The target is a DUF3846 domain-containing protein from Anaerotruncus colihominis.

Target sequence: MKMRILKVEPGQAPYVKDIPNTLESIQEEVGGGFFEQLYVGNGIILCCNDEGKLNGMEPNRRFDNDIIFGPFFLVGDSGFGDFISLTDKQLARGMEAFVALGQSTGN

Starting nanobody, numbered sequentially along the chain: QVQLVESGGGLVQAGGSLRLSCAASGITFRIFSMAWYRQDPGKQRALVARIHTTGIAQYDDSVKGRFTISRDNAKNTVHLQMNSLKPEDTAVYYCNAKTLTRRDNYWGQGTQVTVSS

Predicted complex (target, then binder):
């Protein structure tokens, strides 16, 4: 089954995407390898590469006094240890948070 | 004060098995993502396996099918069952605990694993 996420790539505006709710798909979306999850609040989880900086991925966005490296996405938290689709309200909140481009400001 | 204490390392023949244990104290264990890292001399620590608070486990490709990470929230322990060991698995293995805020990140002192051919 697919879940609706908000994808954020370095140098790009956030965009809506549907992905399978599988370990493999989640790992692929964060650039391969290990993913990690961070609390955003309001039922939103941020999934990013666990070792993005160490793997030499591009700086993407600032979050919570840190820098997230590589592609990441926002997804809904079921409260039962599983991921679910973002609601429209959560999508709007994620868009506002990440619309500004991060470290990739030049060509 | 947070403590992560690894045990179960040692010298083993290739093809053998070891079970690493990490006992945690001073944390609310169930809200921590737990991991095992390895470190080769002169290199940075590399992630071997992670088990999330929900029980979802991830593995480096080199250990899939051979290693199993597990957690016991009642005993505040995380384990790494290491089967079919190879000389390439020789390293110092570290237990890691972090929350989903990146503000709480703790390490053990490490346990040596040596696999002889």
């Amino acid at each position: 089954m697919k879940m609706r996420i908000l994808k954020v790539e370095p140098g790009q505006a956030p965009y809506v995407k549907d992905i399978p709710n599988t370990l493999e798909s989640i790992q692929e979306e964060v650039g391969g390898g290990f993913f990690e999850q961070l609390y955003v609040g309001n039922g939103i989880i941020l999934c990013c590469n666990d070792e993005g900086k160490l793997n030499g991925m591009e700086p993407n966005r600032r979050f919570d006094n840190d820098i997230i490296f590589g592609p990441f996405f926002l997804v809904g938290d079921s409260g039962f240890g599983d991921f679910i689709s973002l609601t429209d309200k959560q999508l709007a909140r994620g868009m506002e948070a990440f619309v500004a481009l991060g470290q990739s400001t030049g060509n | 004060q947070v403590q992560l204490v690894e045990s179960g390392g040692g010298l083993v023949q290739a093809g053998g098995s070891l079970r690493l244990s990490c006992a945690a104290s001073g944390i609310t264990f169930r809200i921590f993502s737990m991991a095992w890292y390895r470190q080769d001399p002169g290199k940075q620590r590399a992630l071997v396996a992670r088990i999330h608070t929900t029980g979802i486990a991830q593995y480096d490709d080199s250990v899939k099918g051979r290693f199993t990470i597990s957690r016991d929230n009642a005993k505040n322990t995380v384990h790494l069952q290491m089967n079919s060991l190879k000389p390439e698995d020789t390293a110092v293995y570290y237990c890691n605990a972090k929350t989903l805020t990146r503000r709480d990140n703790y390490w053990g002192q490490g346990t040596q694993v040596t696999v002889s051919s």

Nothing here is measured: every structure and every effect on binding is a computed prediction.

I only have budget for variants predicted to improve binding. Does Q58E qualify?

Prediction: It qualifies; modelled binding goes up. In the binder's CDR2, glutamate keeps everything glutamine does, resting on target L23, F34 and F35 and hydrogen bonding to Q27 and the F35 backbone. Elsewhere, binder H52 gains a hydrogen bond to target Q37, while binder K98 loses its salt bridge to target E36. That trade doesn't clearly explain the gain. Q58E becomes the running best.

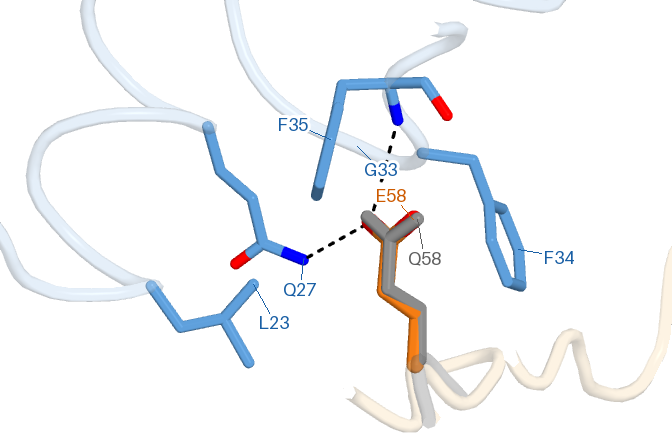
Q58E, with the old side chain gray, the new one orange, and target residues including L23, Q27, F34 and F35 blue. Dashes in these pictures mark polar contacts in a single prediction; some don't hold up in repeat predictions, and the text doesn't count them.

What's the verdict on T101D?

Prediction: Unfavorable, with far weaker computed binding. This CDR3 threonine only grazes target L38, and aspartate finds no lasting partner. Next door, binder R102 loses a hydrogen bond to the backbone of target I67. An added negative charge may unsettle the loop near the target's acidic D64 and D66.

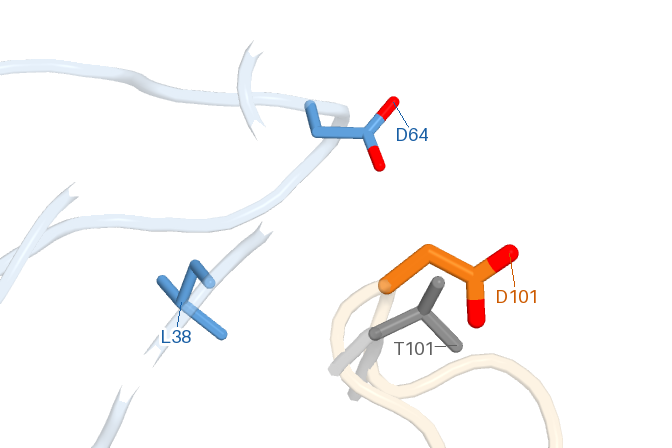
T101D beside target L38 and D64.

Claim: R50I/Y59L and the running best are predicted to bind about equally. True or false?

Prediction: False; the variant is expected to bind worse. In CDR2, isoleucine 50 still leans on target F34 but cannot replace arginine's salt bridge to target D50. Binder position 59 only brushes F34 either way. The missing charge pair is a plausible cause, though neither mutation is tested alone.

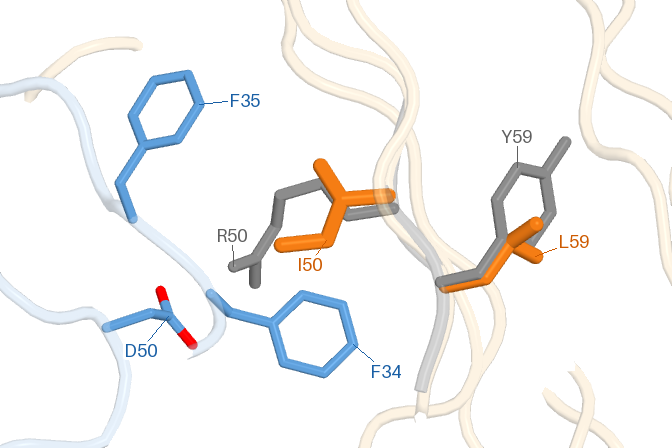
R50I/Y59L with target F34, F35 and D50.

Assuming L100N/R102Y were built, would it beat the running best?

Prediction: Probably not; it is expected to fall short. In CDR3, asparagine 100 stays against target L38 and Y39 but gives up leucine's contact with Q37. Tyrosine 102 holds nothing steadily, whereas arginine forms salt bridges to target E36 and D66. Binder I31, T53 and T54 gain hydrogen bonds, while H52 loses one and K98 loses a salt bridge. Either mutation could contribute.

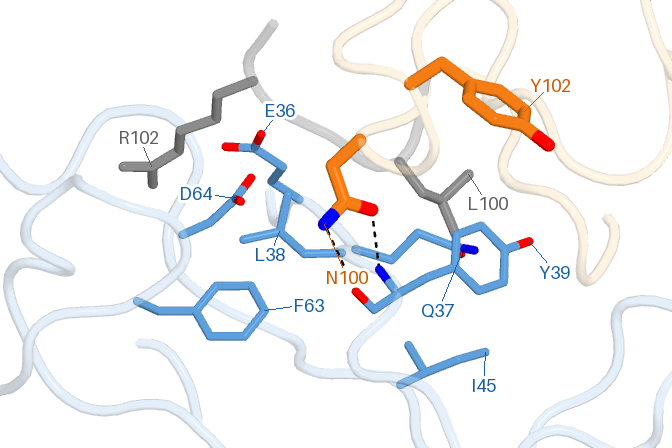
L100N/R102Y with target E36, Q37, L38 and Y39.

Does Y59F earn a place in a budget reserved for predicted improvements?

Prediction: It doesn't; computed binding is about flat. Both rings only skim target F34, which suggests that the tyrosine hydroxyl does little at this interface. The running best keeps Y59.

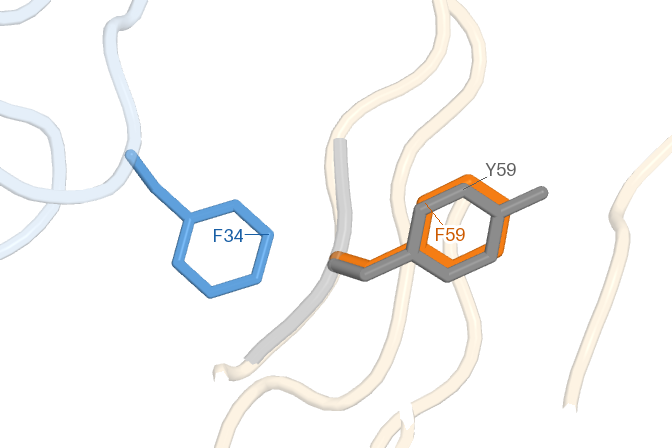
Y59F beside target F34.

What's the verdict on H52F?

Prediction: Unfavorable, with much weaker predicted binding. This CDR2 histidine lies against target F35 and hydrogen bonds to Q37. Phenylalanine offers a larger ring with no polar atoms to make that bond. This may be the problem, but the variant cannot be placed reliably on the target, so its contacts are unknown.

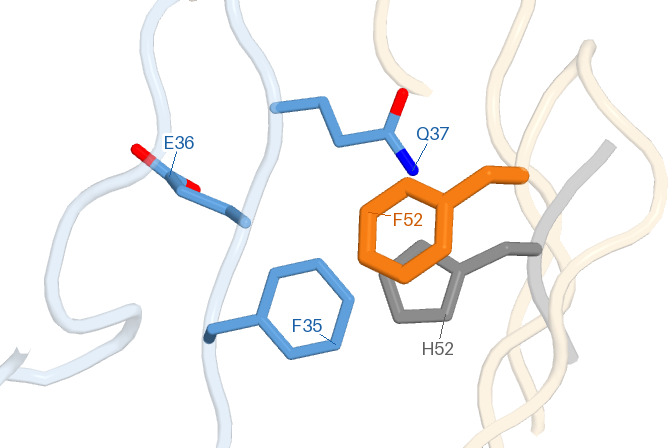
H52F with target F35, E36 and Q37.

True or false: R102S leaves modelled binding about where it is?

Prediction: False; modelled binding is far worse. Binder R102 pairs with target E36 and D66, rests on L38 and hydrogen bonds to the I67 backbone. The serine variant yields no trustworthy arrangement. A short, neutral side chain presumably cannot span the two acidic residues.

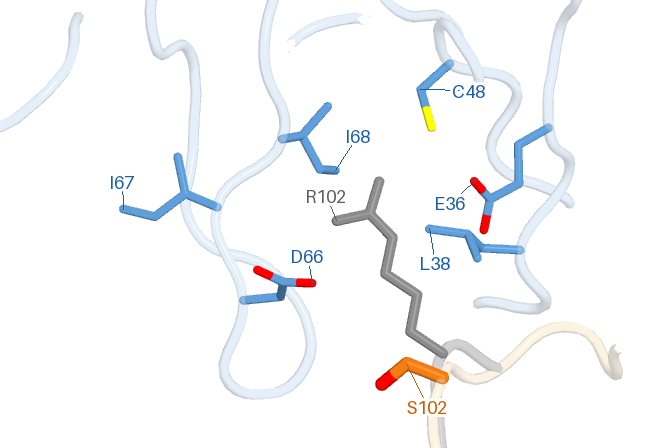
R102S with target E36, L38, D66 and I67.

If E58G/L100F were made, would it outdo the running best?

Prediction: Probably not; it is predicted to fall far short. Glycine removes the binder side chain lying across target L23, F34 and F35, while phenylalanine adds bulk where leucine fits along target Q37, L38 and Y39. The resulting complex is too uncertain to show which change matters more.

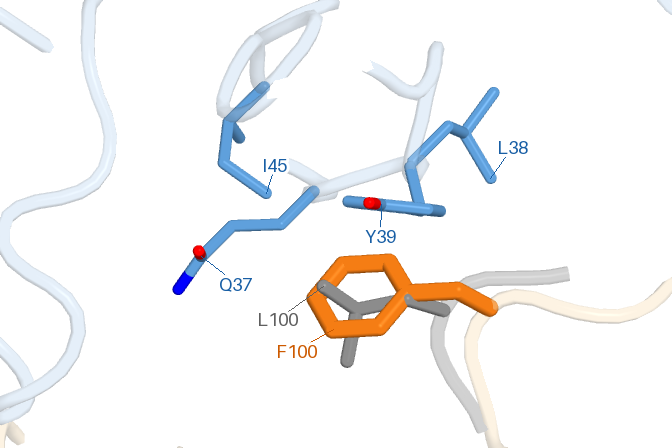
L100F laid onto the earlier design's pose, with target Q37, L38, Y39 and I45.

Only predicted gains get funded. Does T54Y/E58Y qualify?

Prediction: It doesn't; expected binding drops sharply. Two large rings enter CDR2, replacing a threonine against target G81 and a glutamate bonded to target Q27 and the F35 backbone. Crowding is possible, but there is no dependable model of the complex to confirm it.

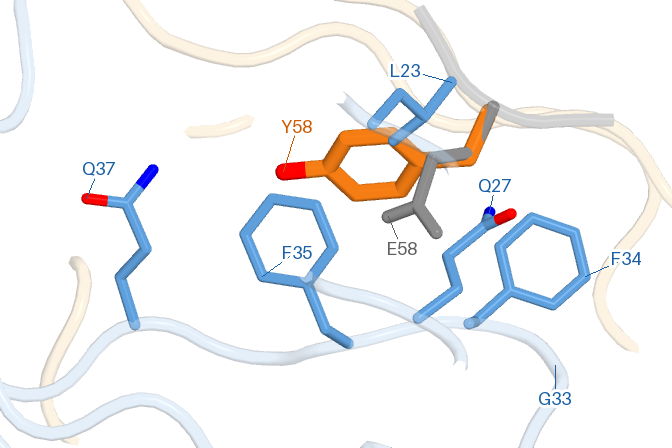
E58Y laid onto the earlier design's pose, with target L23, Q27, F34 and F35.

How does R102F fare?

Prediction: Unfavorably, with far weaker computed binding and no convincing placement on the target. Phenylalanine could in principle cover target L38, but it has no charge for E36 and D66. Together with the serine result, this suggests that bulk alone cannot stand in for arginine.

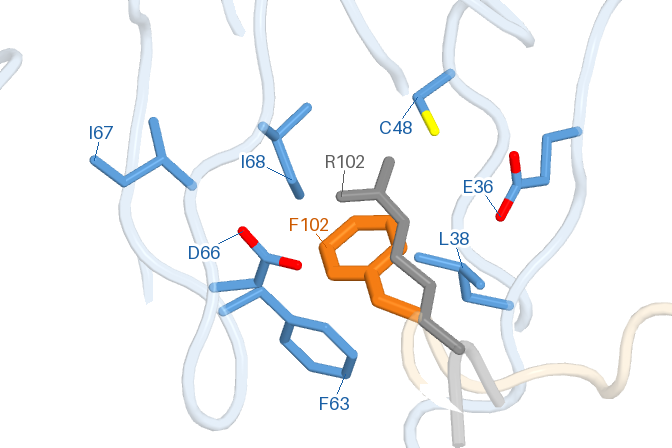
R102F with target E36, L38, F63 and D66.

Claim: H52F/E58Q roughly matches the running best. True or false?

Prediction: False; the variant is predicted to bind far worse, and where it sits is unclear. Glutamine 58 makes the same contacts in the starting binder as glutamate does now, yet restoring it doesn't rescue H52F. Losing histidine's hydrogen bond to target Q37 remains a possible contributor.

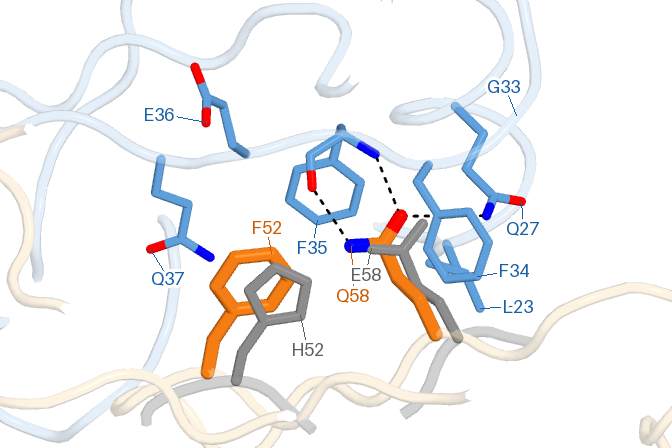
H52F/E58Q with target Q27, F34, F35 and Q37.

Assuming I56M/R103N were built, would it beat the running best?

Prediction: Most likely, yes; modelled binding improves. In CDR2, isoleucine 56 hardly reaches target L23, whereas the longer, flexible methionine settles against N21, T22, L23 and I26. In CDR3, asparagine 103 gives up arginine's salt bridge to target D64 and only grazes D66.

Binder T53 gains hydrogen bonds to target Q37 and the G81 backbone, and binder T54 swaps its packing on G81 for a backbone-to-backbone hydrogen bond. Binder K98 loses its salt bridge to target D50. A closer CDR2 fit plausibly outweighs the lost charge pairs, though neither mutation can take sole credit. Both join Q58E in the running best.

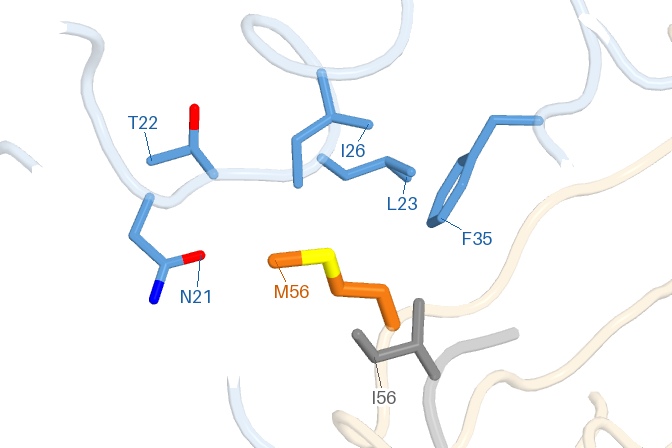
I56M with target N21, T22, L23 and I26.

My budget still covers only predicted improvements. Does T54I make the cut?

Prediction: It doesn't; computed binding falls steeply. Isoleucine touches the target loop at G81, D82 and F83, but the hydrogen bonds from binder positions 53 and 54 to the G81 backbone both disappear. Hydrophobic contact seems a poor substitute for that precise alignment.

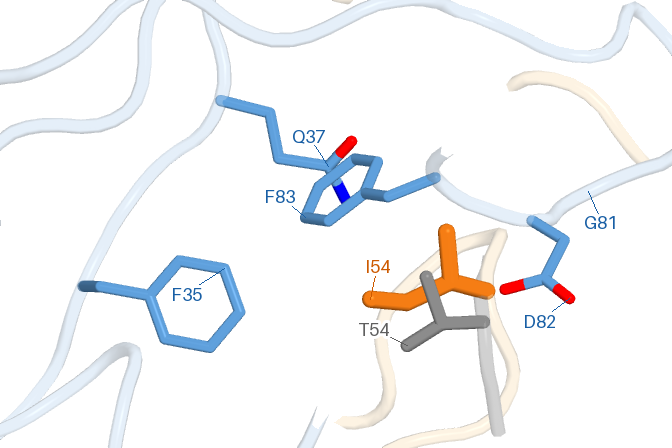
T54I with target G81, D82 and F83.

What's the verdict on T54Y alone?

Prediction: Unfavorable, with much weaker modelled binding. Tyrosine lies against target G81 and F83, but both hydrogen bonds to G81 go again, as does the one from binder T53 to target Q37. New contacts from binder M56 to target F35 and binder K98 to target D50 don't compensate. This spot appears to need something small.

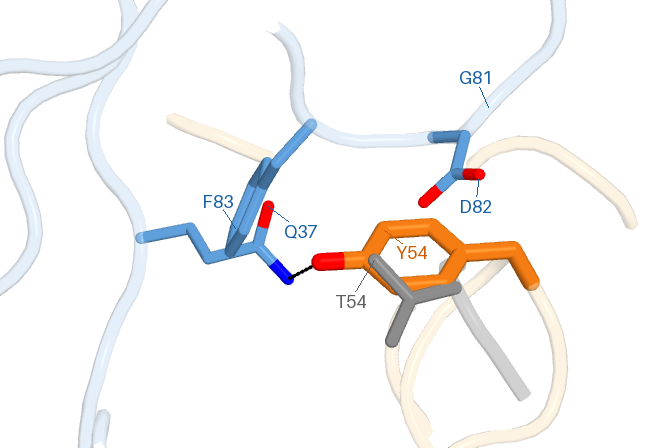
T54Y with target Q37, G81, D82 and F83.

True or false: E58R and the running best are expected to bind about equally?

Prediction: False; expected binding is far worse, with no reliable bound structure. Glutamine and glutamate are similar in size, and both can accept hydrogen bonds from target Q27 and the F35 backbone. Arginine is longer, positive and a hydrogen bond donor, so it probably suits this site poorly.

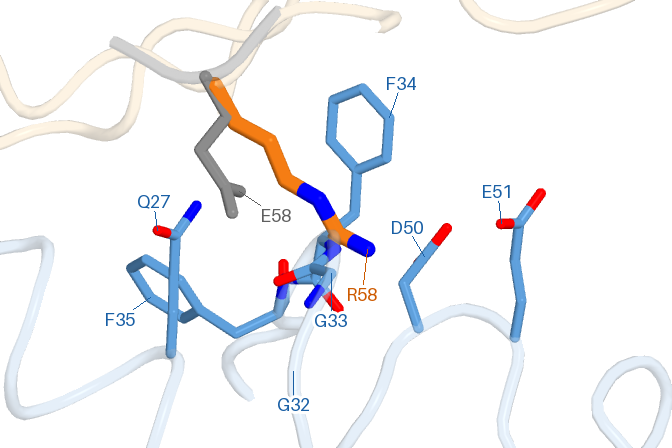
E58R laid onto the earlier design's pose, with target Q27, F34, F35 and D50.

Would R102H, once built, overtake the running best?

Prediction: Probably not; it is computed to trail far behind. Histidine makes no persistent target contact, so the salt bridges to target E36 and D66 vanish. Binder R50 and K98 also lose their packing on target F34 and E36, respectively. Shorter and mostly uncharged, histidine likely lacks both the reach and the charge needed.

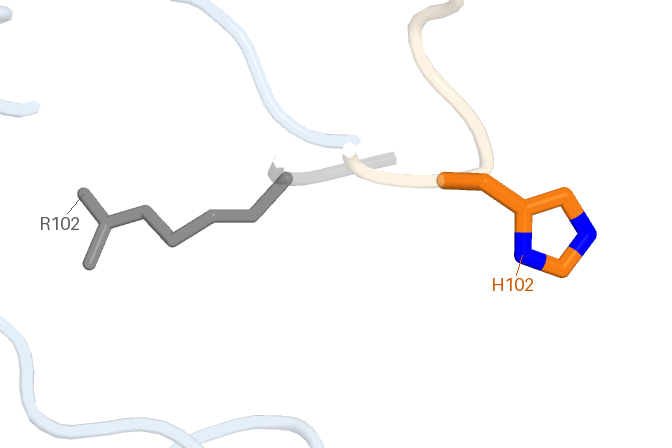
R102H, with the old binder laid onto the new pose and no target residue close enough to draw.

Does H52R qualify for a budget limited to predicted gains?

Prediction: It doesn't; predicted binding goes down a long way. Arginine contacts target F35 and Q37 and bonds to the F35 backbone, but histidine's hydrogen bond to Q37 is gone. Binder T53 also loses its bonds to target Q37 and G81. Despite some new packing nearby, the longer side chain seems to disturb CDR2's hydrogen bond network.

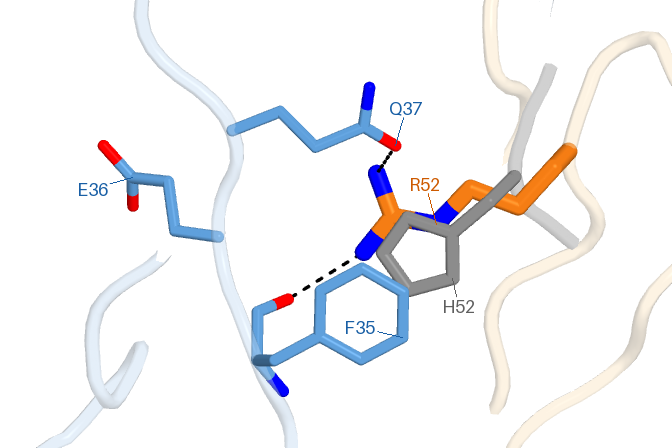
H52R with target F35, E36 and Q37.

What's the verdict on R50L/E58D?

Prediction: Unfavorable, with far weaker computed binding. Leucine cannot form arginine's salt bridge to target D50, and aspartate, one carbon shorter than glutamate, may struggle to reach target Q27 and F35. With two mutations and no credible bound arrangement, both explanations are tentative.

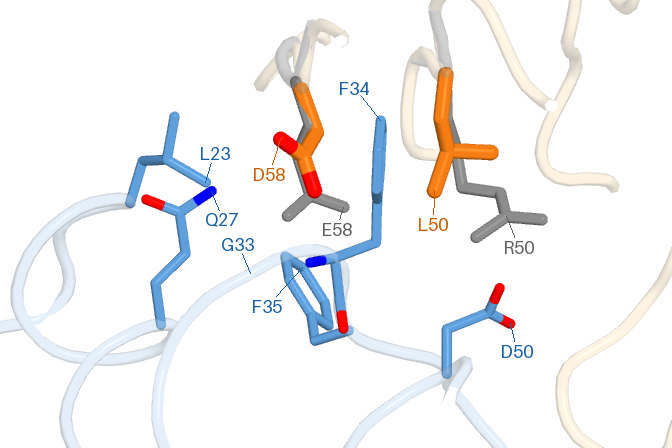
R50L/E58D laid onto the earlier design's pose, with target Q27, F34, F35 and D50.

The best design overall is I56M/Q58E/R103N. It is predicted to bind far better than the start, with moderate confidence in the modelled interface.

Final sequence: QVQLVESGGGLVQAGGSLRLSCAASGITFRIFSMAWYRQDPGKQRALVARIHTTGMAEYDDSVKGRFTISRDNAKNTVHLQMNSLKPEDTAVYYCNAKTLTRNDNYWGQGTQVTVSS

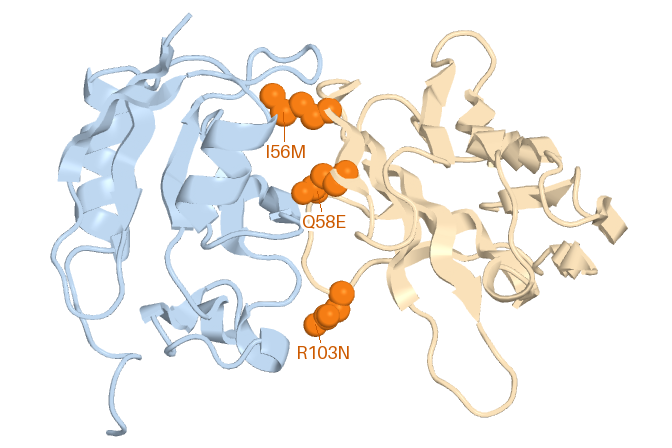
The final complex, with the target pale blue, the binder pale orange and the side chains that differ from the start as orange spheres.

So what does this target want? In the binder's CDR2, the predictions favor a close fit held by hydrogen bonds: glutamate at 58 for target Q27 and the F35 backbone, histidine at 52 for target F35 and Q37, and small threonines at 53 and 54 beside target G81. A flexible, hydrophobic methionine at binder position 56 covers the patch around target L23, although its apparent benefit is seen only alongside R103N.

The predictions also favor long, positive side chains facing the target's acids, above all binder R102 between target E36 and D66. Binder R50 pairs with target D50 and binder K98 with target E36, while the charge at binder position 103 appears dispensable. Binder leucines 47 and 100 supply packing on target F34 and the Q37 to Y39 strand, respectively.

On the binder, the predictions argue against replacing R102, placing an acid at 101, enlarging 52 or 54, and straying from glutamate's size and hydrogen bonding at 58. Hydrophobic replacements at 50 also look unfavorable, though they appear only in double mutations.